# Tuning a nanobody against a YncE family protein

The target is a YncE family protein from Actinomycetota.

Target sequence: MGDTKVAVVSLEDYSVRWLEGVGLGPRHVVLSPDGRWLYSTNNKGGTVSKVDTTTGEVVADVSTGSQPRSMDISTDGTALYVVNYGSDSMTKLATDGMRELDEVPTGANPIGISYDDSTGRVWVASYAGTIDVYDEVI

Starting nanobody, numbered sequentially like the target: DVQLVESGGGVVQPGGSLRLSCVASGYTFDILSMGWYRQAPGKEREKVAHIFEKGSLSYADSAKGRFTISRDESKNTVYLQMNSLRPEDTAAYYCRAFLRSTNTSYWGQGTLVTVSS

Predicted complex (target, then binder):
């Protein structure tokens, strides 16, 4: 199912609302720390969408790499770290303007990512069973 | 260690072209990827283009269709052909080499590109 929408589920009664217009094949979502912004990796589209959670409006949809999968957001909400499963890379995006700041190679087929604010490190797990560590990108 | 030297920057009118070069020297056998980044005054440095060890290419959205990264492995040199230049492309352009053994980078000194009429 190649949808372009993301479900919002109420924890009170489990009702569902849909955020529409994200890129093709949403795979993973994260929220900004203040809850204002939702970010979606769009696997088939090769993009990341930024959505205003108050209005439901998609305010940006930008390229990252092939088959983006997992992502993490910095503690202050200023940067996204996205693994590109099909491109064997990790992309850093600035959340203000959704601009691509950096891209680094990873192991083959990266599937998991975690940003550790206390050390400034990014940890990437790859399908082949490797874990790579990156110091905050210079 | 790796040293990177950029060249080819300059002043050009909108719509013009420039070709940047980056020559790598030193322990170059450990390089996984090379790329071009740019930093305009008062802005964060941002990716422009990358070329990976196996030859795959990656471009920022702002560069697609206008810029081309290429590599001459015999000379340890990476190029950025910049066409259809715009005033917003004005920046210092930096070459970067990403190293496998340390997952860290070396950076060049930068070359200035100014696009104005």
């Amino acid at each position: 199912m190649g949808d372009t929408k993301v479900a919002v589920v109420s924890l009170e009664d489990y009702s569902v609302r849909w955020l529409e217009g994200v890129g093709l094949g949403p795979r993973h979502v994260v929220l900004s720390p203040d809850g204002r912004w939702l970010y979606s990796t769009n696997n088939k589209g090769g993009t990341v969408s930024k959505v205003d959670t108050t209005t439901g409006e998609v305010v940006a949809d930008v390229s990252t790499g092939s088959q983006p999968r997992s992502m993490d957001i910095s503690t202050d909400g200023t940067a996204l770290y996205v693994v590109n499963y099909g491109s064997d890379s990790m992309t850093k995006l600035a959340t203000d303007g959704m601009r691509e700041l950096d891209e680094v190679p990873t192991g083959a087929n990266p599937i998991g990512i975690s940003y550790d604010d206390s050390t400034g490190r990014v940890w990437v797990a790859s399908y082949a069973g490797t874990i790579d560590v990156y110091d905050e990108v210079i | 260690d790796v040293q990177l030297v950029e060249s080819g920057g300059g002043v050009v009118q909108p719509g013009g072209s420039l070709r940047l070069s980056c020559v790598a020297s030193g322990y170059t056998f450990d390089i996984l990827s090379m790329g071009w980044y740019r930093q305009a005054p008062g802005k964060e440095r941002e990716k422009v283009a990358h070329i990976f060890e196996k030859g795959s290419l990656s471009y920022a959205d702002s560069a697609k269709g206008r810029f081309t990264i290429s590599r001459d492995e015999s000379k340890n040199t990476v190029y950025l052909q910049m066409n259809s230049l715009r005033p917003e492309d004005t920046a210092a352009y930096y070459c970067r080499a990403f190293l496998r053994s340390t997952n860290t980078s070396y950076w060049g000194q930068g070359t200035l590109v100014t696009v104005s009429s």

All structures here are modeled, so read every binding effect as a prediction.

## 1. F29→V + S33→F

Q: In the binder's CDR1, F29 has no lasting contact and S33 only grazes target P105. Is the F29→V + S33→F mutant predicted to bind worse than the start?

A: No, better, and it becomes the current lead. V29 stays uninvolved, while F33 rests against target P105, a plausible gain because aromatic rings pair well with proline. Binder R100 also engages target T106 and D132, though binder K47 and F52 give up some contacts.

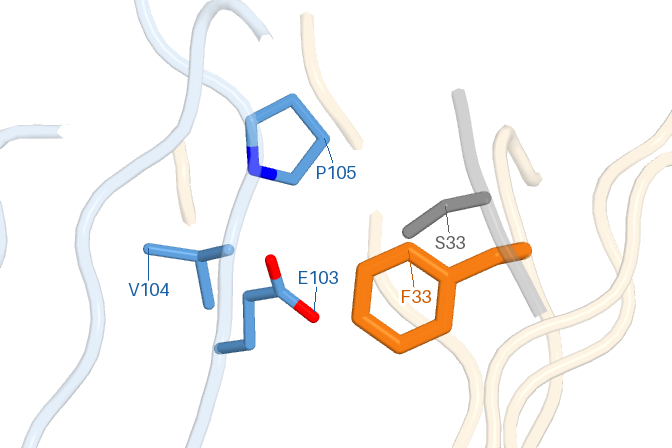
S33→F beside target E103, V104 and P105, with the old side chain gray, the new one orange and target residues blue. The close-ups each come from a single predicted structure, whose polar contacts are dashed; a bond that most other predictions lack is treated as absent in the text.

## 2. L32→I + F33→W

Q: Binder L32 and F33 both lean on target P105. Does L32→I + F33→W reduce predicted affinity?

A: Yes, sharply, and no reliable complex emerges. Tryptophan may be too bulky here, though isoleucine could contribute.

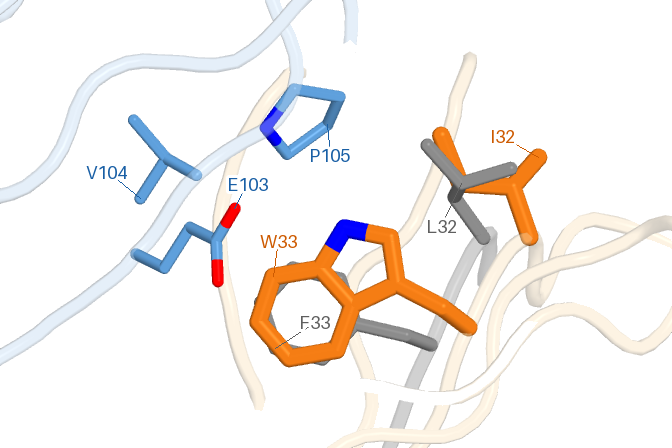
L32→I + F33→W near target E103, V104 and P105.

## 3. F33→V + S58→K

Q: Binder F33 covers target P105, and S58 in CDR2 hydrogen-bonds to target E103. Does F33→V + S58→K improve predicted binding, or is it a liability?

A: It's a serious liability, leaving the binder's placement uncertain. Valine may fall short of the proline, and lysine, despite its complementary charge, may be too long to replace serine.

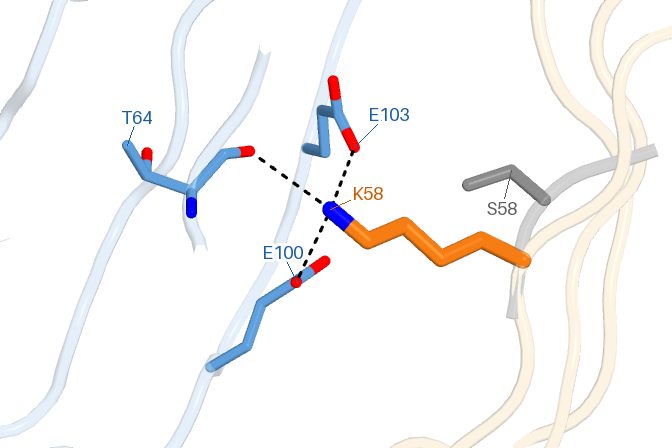
S58→K with target T64, E100 and E103.

## 4. R96→D + R100→S

Q: In CDR3, binder R96 forms a salt bridge with target D102, while R100 bridges to target D132 and holds T106. With R96→D + R100→S, does the modeled binder become less sticky?

A: Yes, far less, with no dependable binding position. Both positive charges disappear, and D96 would probably repel target D102.

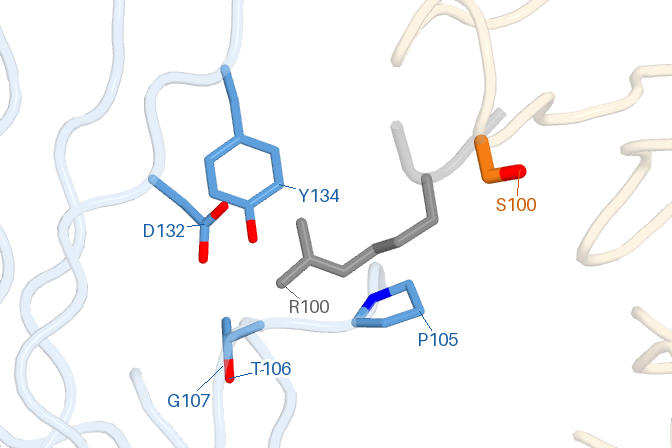
R100→S overlaid on the current lead's pose, near target T106 and D132.

## 5. F33→W + N103→R

Q: Binder F33 meets target P105. Binder N103, in CDR3, hydrogen-bonds to target D132 and the V133 backbone and lies against Y134. True or false: F33→W + N103→R changes predicted binding very little.

A: False; it deteriorates greatly, and the complex is unresolved. Tryptophan again comes under suspicion, but arginine may also overshoot the asparagine's close partners.

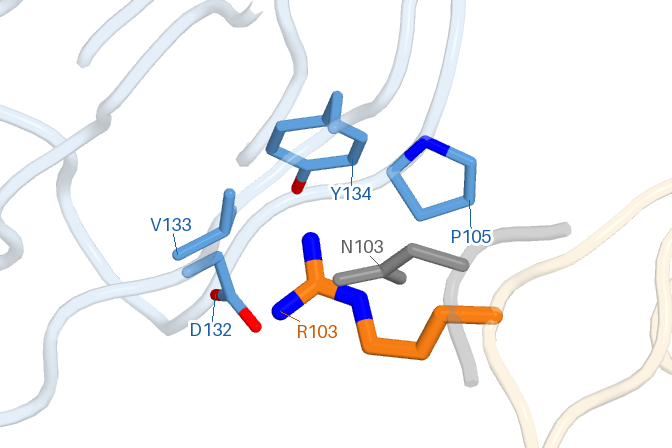
N103→R superimposed on the current lead's pose, beside target D132, V133 and Y134.

## 6. R100→Q + N103→E

Q: Binder R100 and N103 both contact target D132, with R100 also holding T106 and N103 reaching V133 and Y134. If we introduce R100→Q + N103→E, should we expect improvement?

A: No, expect a steep decline, without a trustworthy docking arrangement. Removing a positive charge and adding a negative one beside target D132 likely turns attraction into repulsion.

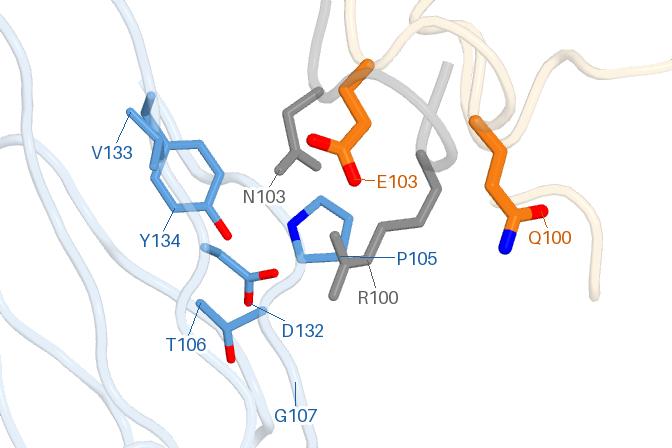
R100→Q + N103→E around target T106, D132, V133 and Y134.

## 7. R100→Q + N103→K

Q: Starting again from binder R100 and N103, which span target T106 and D132 through Y134, is the R100→Q + N103→K mutant predicted to bind worse?

A: Yes, worse. Q100 loses its hold, and K103 touches target D132 and Y134 without the former hydrogen bonds. Binder F98 trades target P105 for Y134, and F33 gains target V104. Only position 103 differs from mutant 6, so lysine appears less damaging than glutamate, plausibly because of the nearby acid.

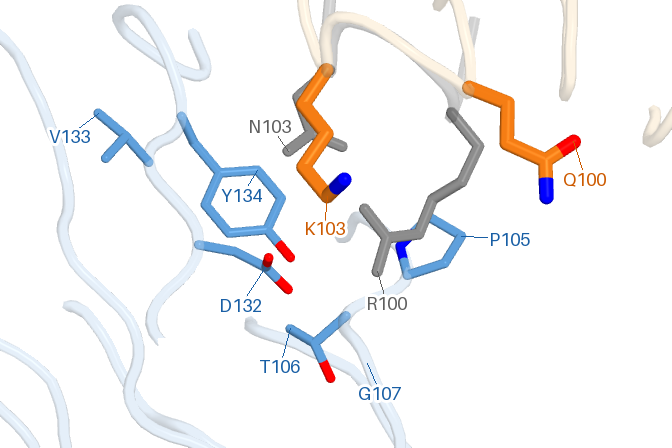
R100→Q + N103→K near target T106, D132, V133 and Y134.

## 8. R100→K + N103→R

Q: Binder R100 supplies the salt bridge to target D132, and N103 hydrogen-bonds to D132 and V133. Does R100→K + N103→R reduce computed affinity?

A: Yes, heavily. K100 makes no persistent contact, and R103 keeps only the contact with target Y134. Positive charge alone seems insufficient: this patch probably needs the particular reach and hydrogen-bonding geometry of the original pair.

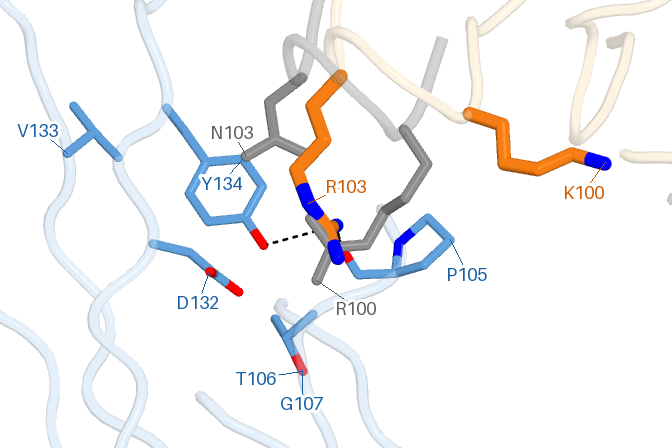
R100→K + N103→R alongside target T106, D132, V133 and Y134.

## 9. L32→V + K54→D

Q: Binder L32 touches target P105, while K54 in CDR2 has no regular partner. Does L32→V + K54→D improve predicted binding, or is it a liability?

A: It improves binding, and this mutant is now the current lead. Neither new residue holds the target steadily, so contacts do not explain the gain. The leucine's contact does appear dispensable.

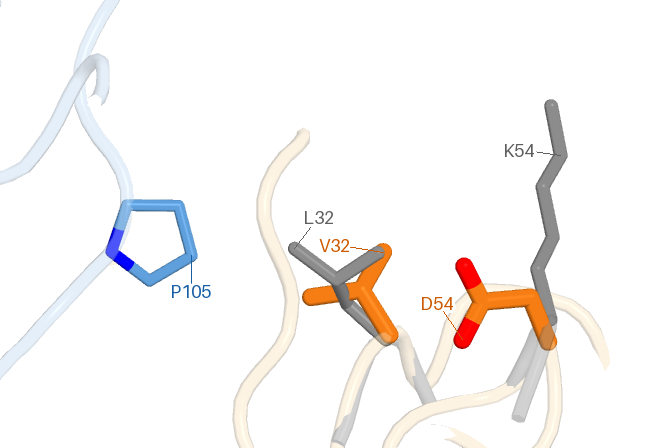
L32→V + K54→D, shown with target P105.

## 10. V32→T + H50→N

Q: Binder V32 stands clear of the target, and H50 in CDR2 only brushes target D102 and E103. With V32→T + H50→N, does the modeled binder become less sticky?

A: No, stickier, and both changes join the current lead. T32 remains free, while N50 hydrogen-bonds to target E103. Binder Y37 and K47 also gain contacts with target E103, and K47 with the E100 backbone, while binder Y37 and W107 release target I138. The compact amide may let the binder settle against this strand, though its effect is not isolated.

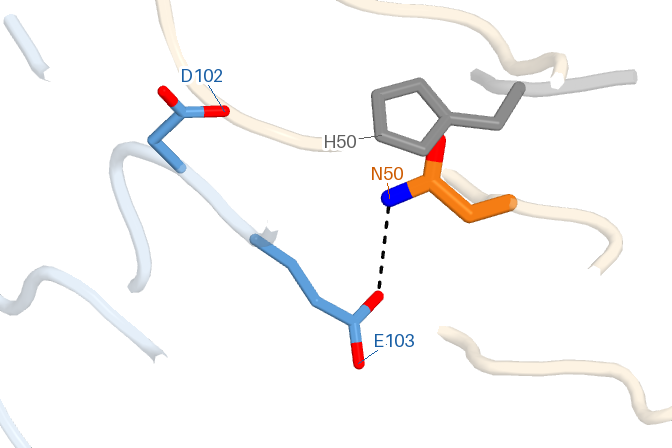
H50→N next to target D102 and E103.

## 11. R96→K + N103→A

Q: Binder R96 grips target D102 and the E103 backbone, and binder N103 contacts target D132, V133 and Y134. True or false: R96→K + N103→A barely alters predicted binding.

A: False; it deteriorates. K96 preserves the arginine's interactions, but A103 merely skims target V133. Binder R100 also loosens from target P105 and T106, and binder E46 from target L101. The missing asparagine hydrogen bonds are the likelier cause.

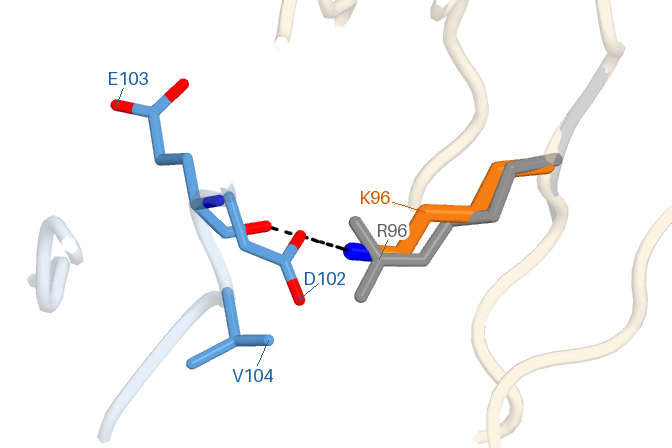
R96→K facing target D102, E103 and V104.

## 12. N50→F + S105→P

Q: Binder N50 hydrogen-bonds to target E103, while binder S105 in CDR3 has no stable contact. If we introduce N50→F + S105→P, should we expect improvement?

A: No, expect a large drop, with no credible bound arrangement. Phenylalanine cannot supply that hydrogen bond and may crowd the glutamate, while proline could distort CDR3.

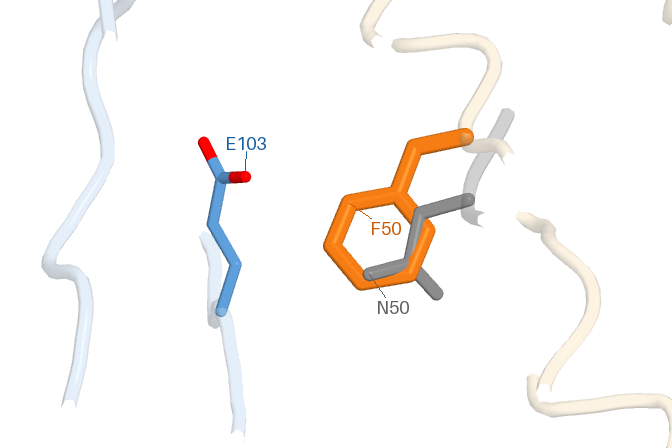
N50→F beside target E103.

## 13. R96→E + S105→Y

Q: Binder R96 pairs with target D102 and the E103 backbone, and binder S105 is unengaged. Is the R96→E + S105→Y mutant predicted to bind worse?

A: Yes, much worse, and its position on the target is unclear. As in mutant 4, an acid facing target D102 probably repels it, though the bulky tyrosine may share the blame.

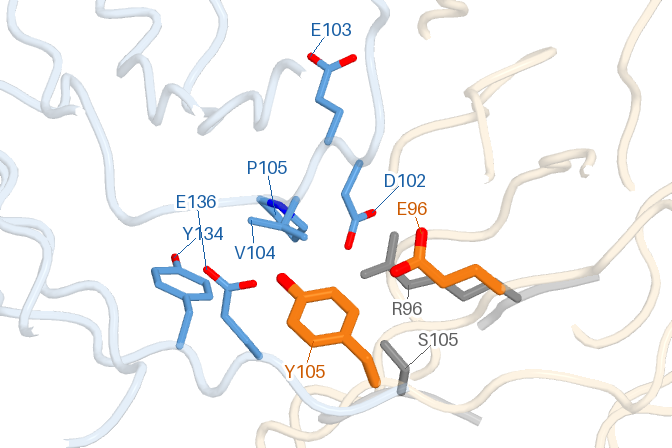
R96→E + S105→Y near target D102, E103, Y134 and E136.

## 14. T104→R + S105→K

Q: Neither T104 nor S105 in the binder's CDR3 keeps hold of the target. Does T104→R + S105→K reduce predicted affinity?

A: No, it leaves it about as is, so the current lead stays. R104 finds no steady partner, while K105 bridges to target D102 and touches V137. Binder F52 loses target P105. The added bridge may be worth little because binder R96 already pairs with that aspartate.

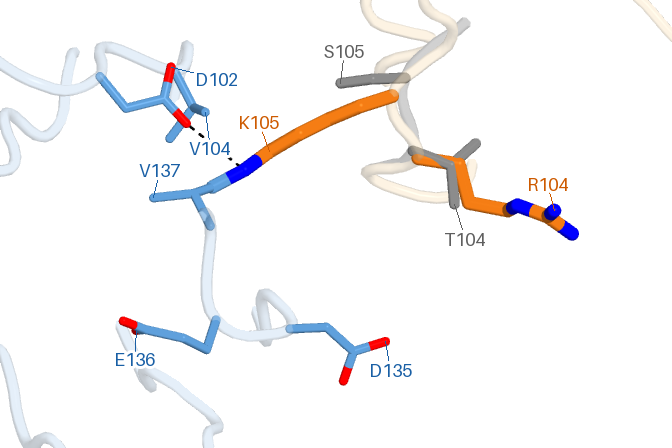
T104→R + S105→K with target D102, E136 and V137.

## 15. R96→L + F98→V

Q: Binder R96 holds target D102 and the E103 backbone, while F98 in CDR3 nestles among target V104, P105 and Y134. Does R96→L + F98→V improve predicted binding, or is it a liability?

A: It's a major liability, and no convincing complex forms in the model. Leucine cannot make the salt bridge, and valine probably underfills the hydrophobic patch.

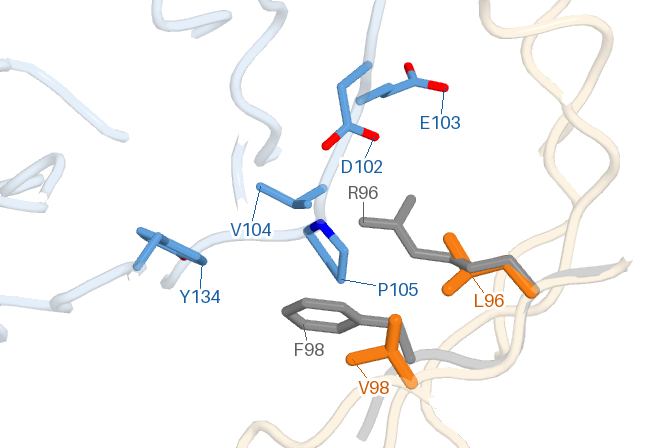
R96→L + F98→V placed on the current lead's pose, near target D102, V104, P105 and Y134.

## What this target wants

The best design is mutant 10, which carries F29→V + L32→T + S33→F + H50→N + K54→D. It is predicted to bind far better than the start, with a confidently modeled interface.

Final sequence: DVQLVESGGGVVQPGGSLRLSCVASGYTVDITFMGWYRQAPGKEREKVANIFEDGSLSYADSAKGRFTISRDESKNTVYLQMNSLRPEDTAAYYCRAFLRSTNTSYWGQGTLVTVSS

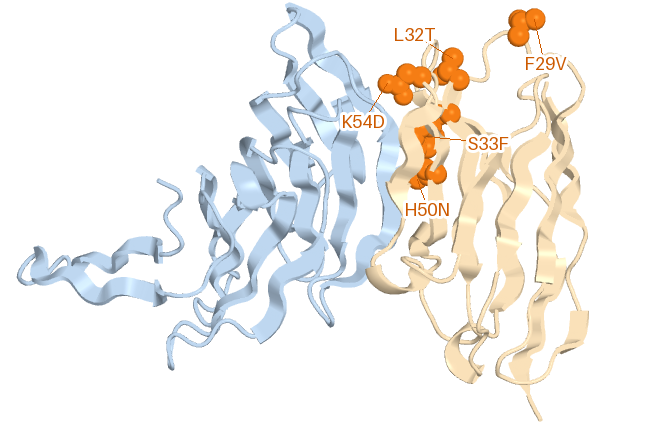
The whole final complex, with the target pale blue, the binder pale orange and side chains that differ from the start as orange spheres.

The predictions favor polar partners along the target strand from R99 to E103. Target D102 suits a positive side chain at binder 96, where arginine and lysine both make the bridge. Target E103 suits small hydrogen-bond donors such as binder N50 and S58. The binder's framework adds support that these mutants leave untested: Y37, E44, E46 and K47 line the same strand, while D61 and K64 hold target S63.

Around target P105, the models favor phenylalanines at binder 33, 52 and 98, with F98 also covering target V104 and Y134. Target D132 and its neighbors appear to prefer binder R100 and N103 specifically, since every mutant replacing either is predicted to bind worse.

The predictions argue against acids at binder 96 or 103, tryptophan or valine at 33, and a bulky hydrophobe at 50, although each was tried alongside another change. Binder positions 29, 32, 54 and 104 look more forgiving, and an extra salt bridge does not necessarily raise predicted affinity.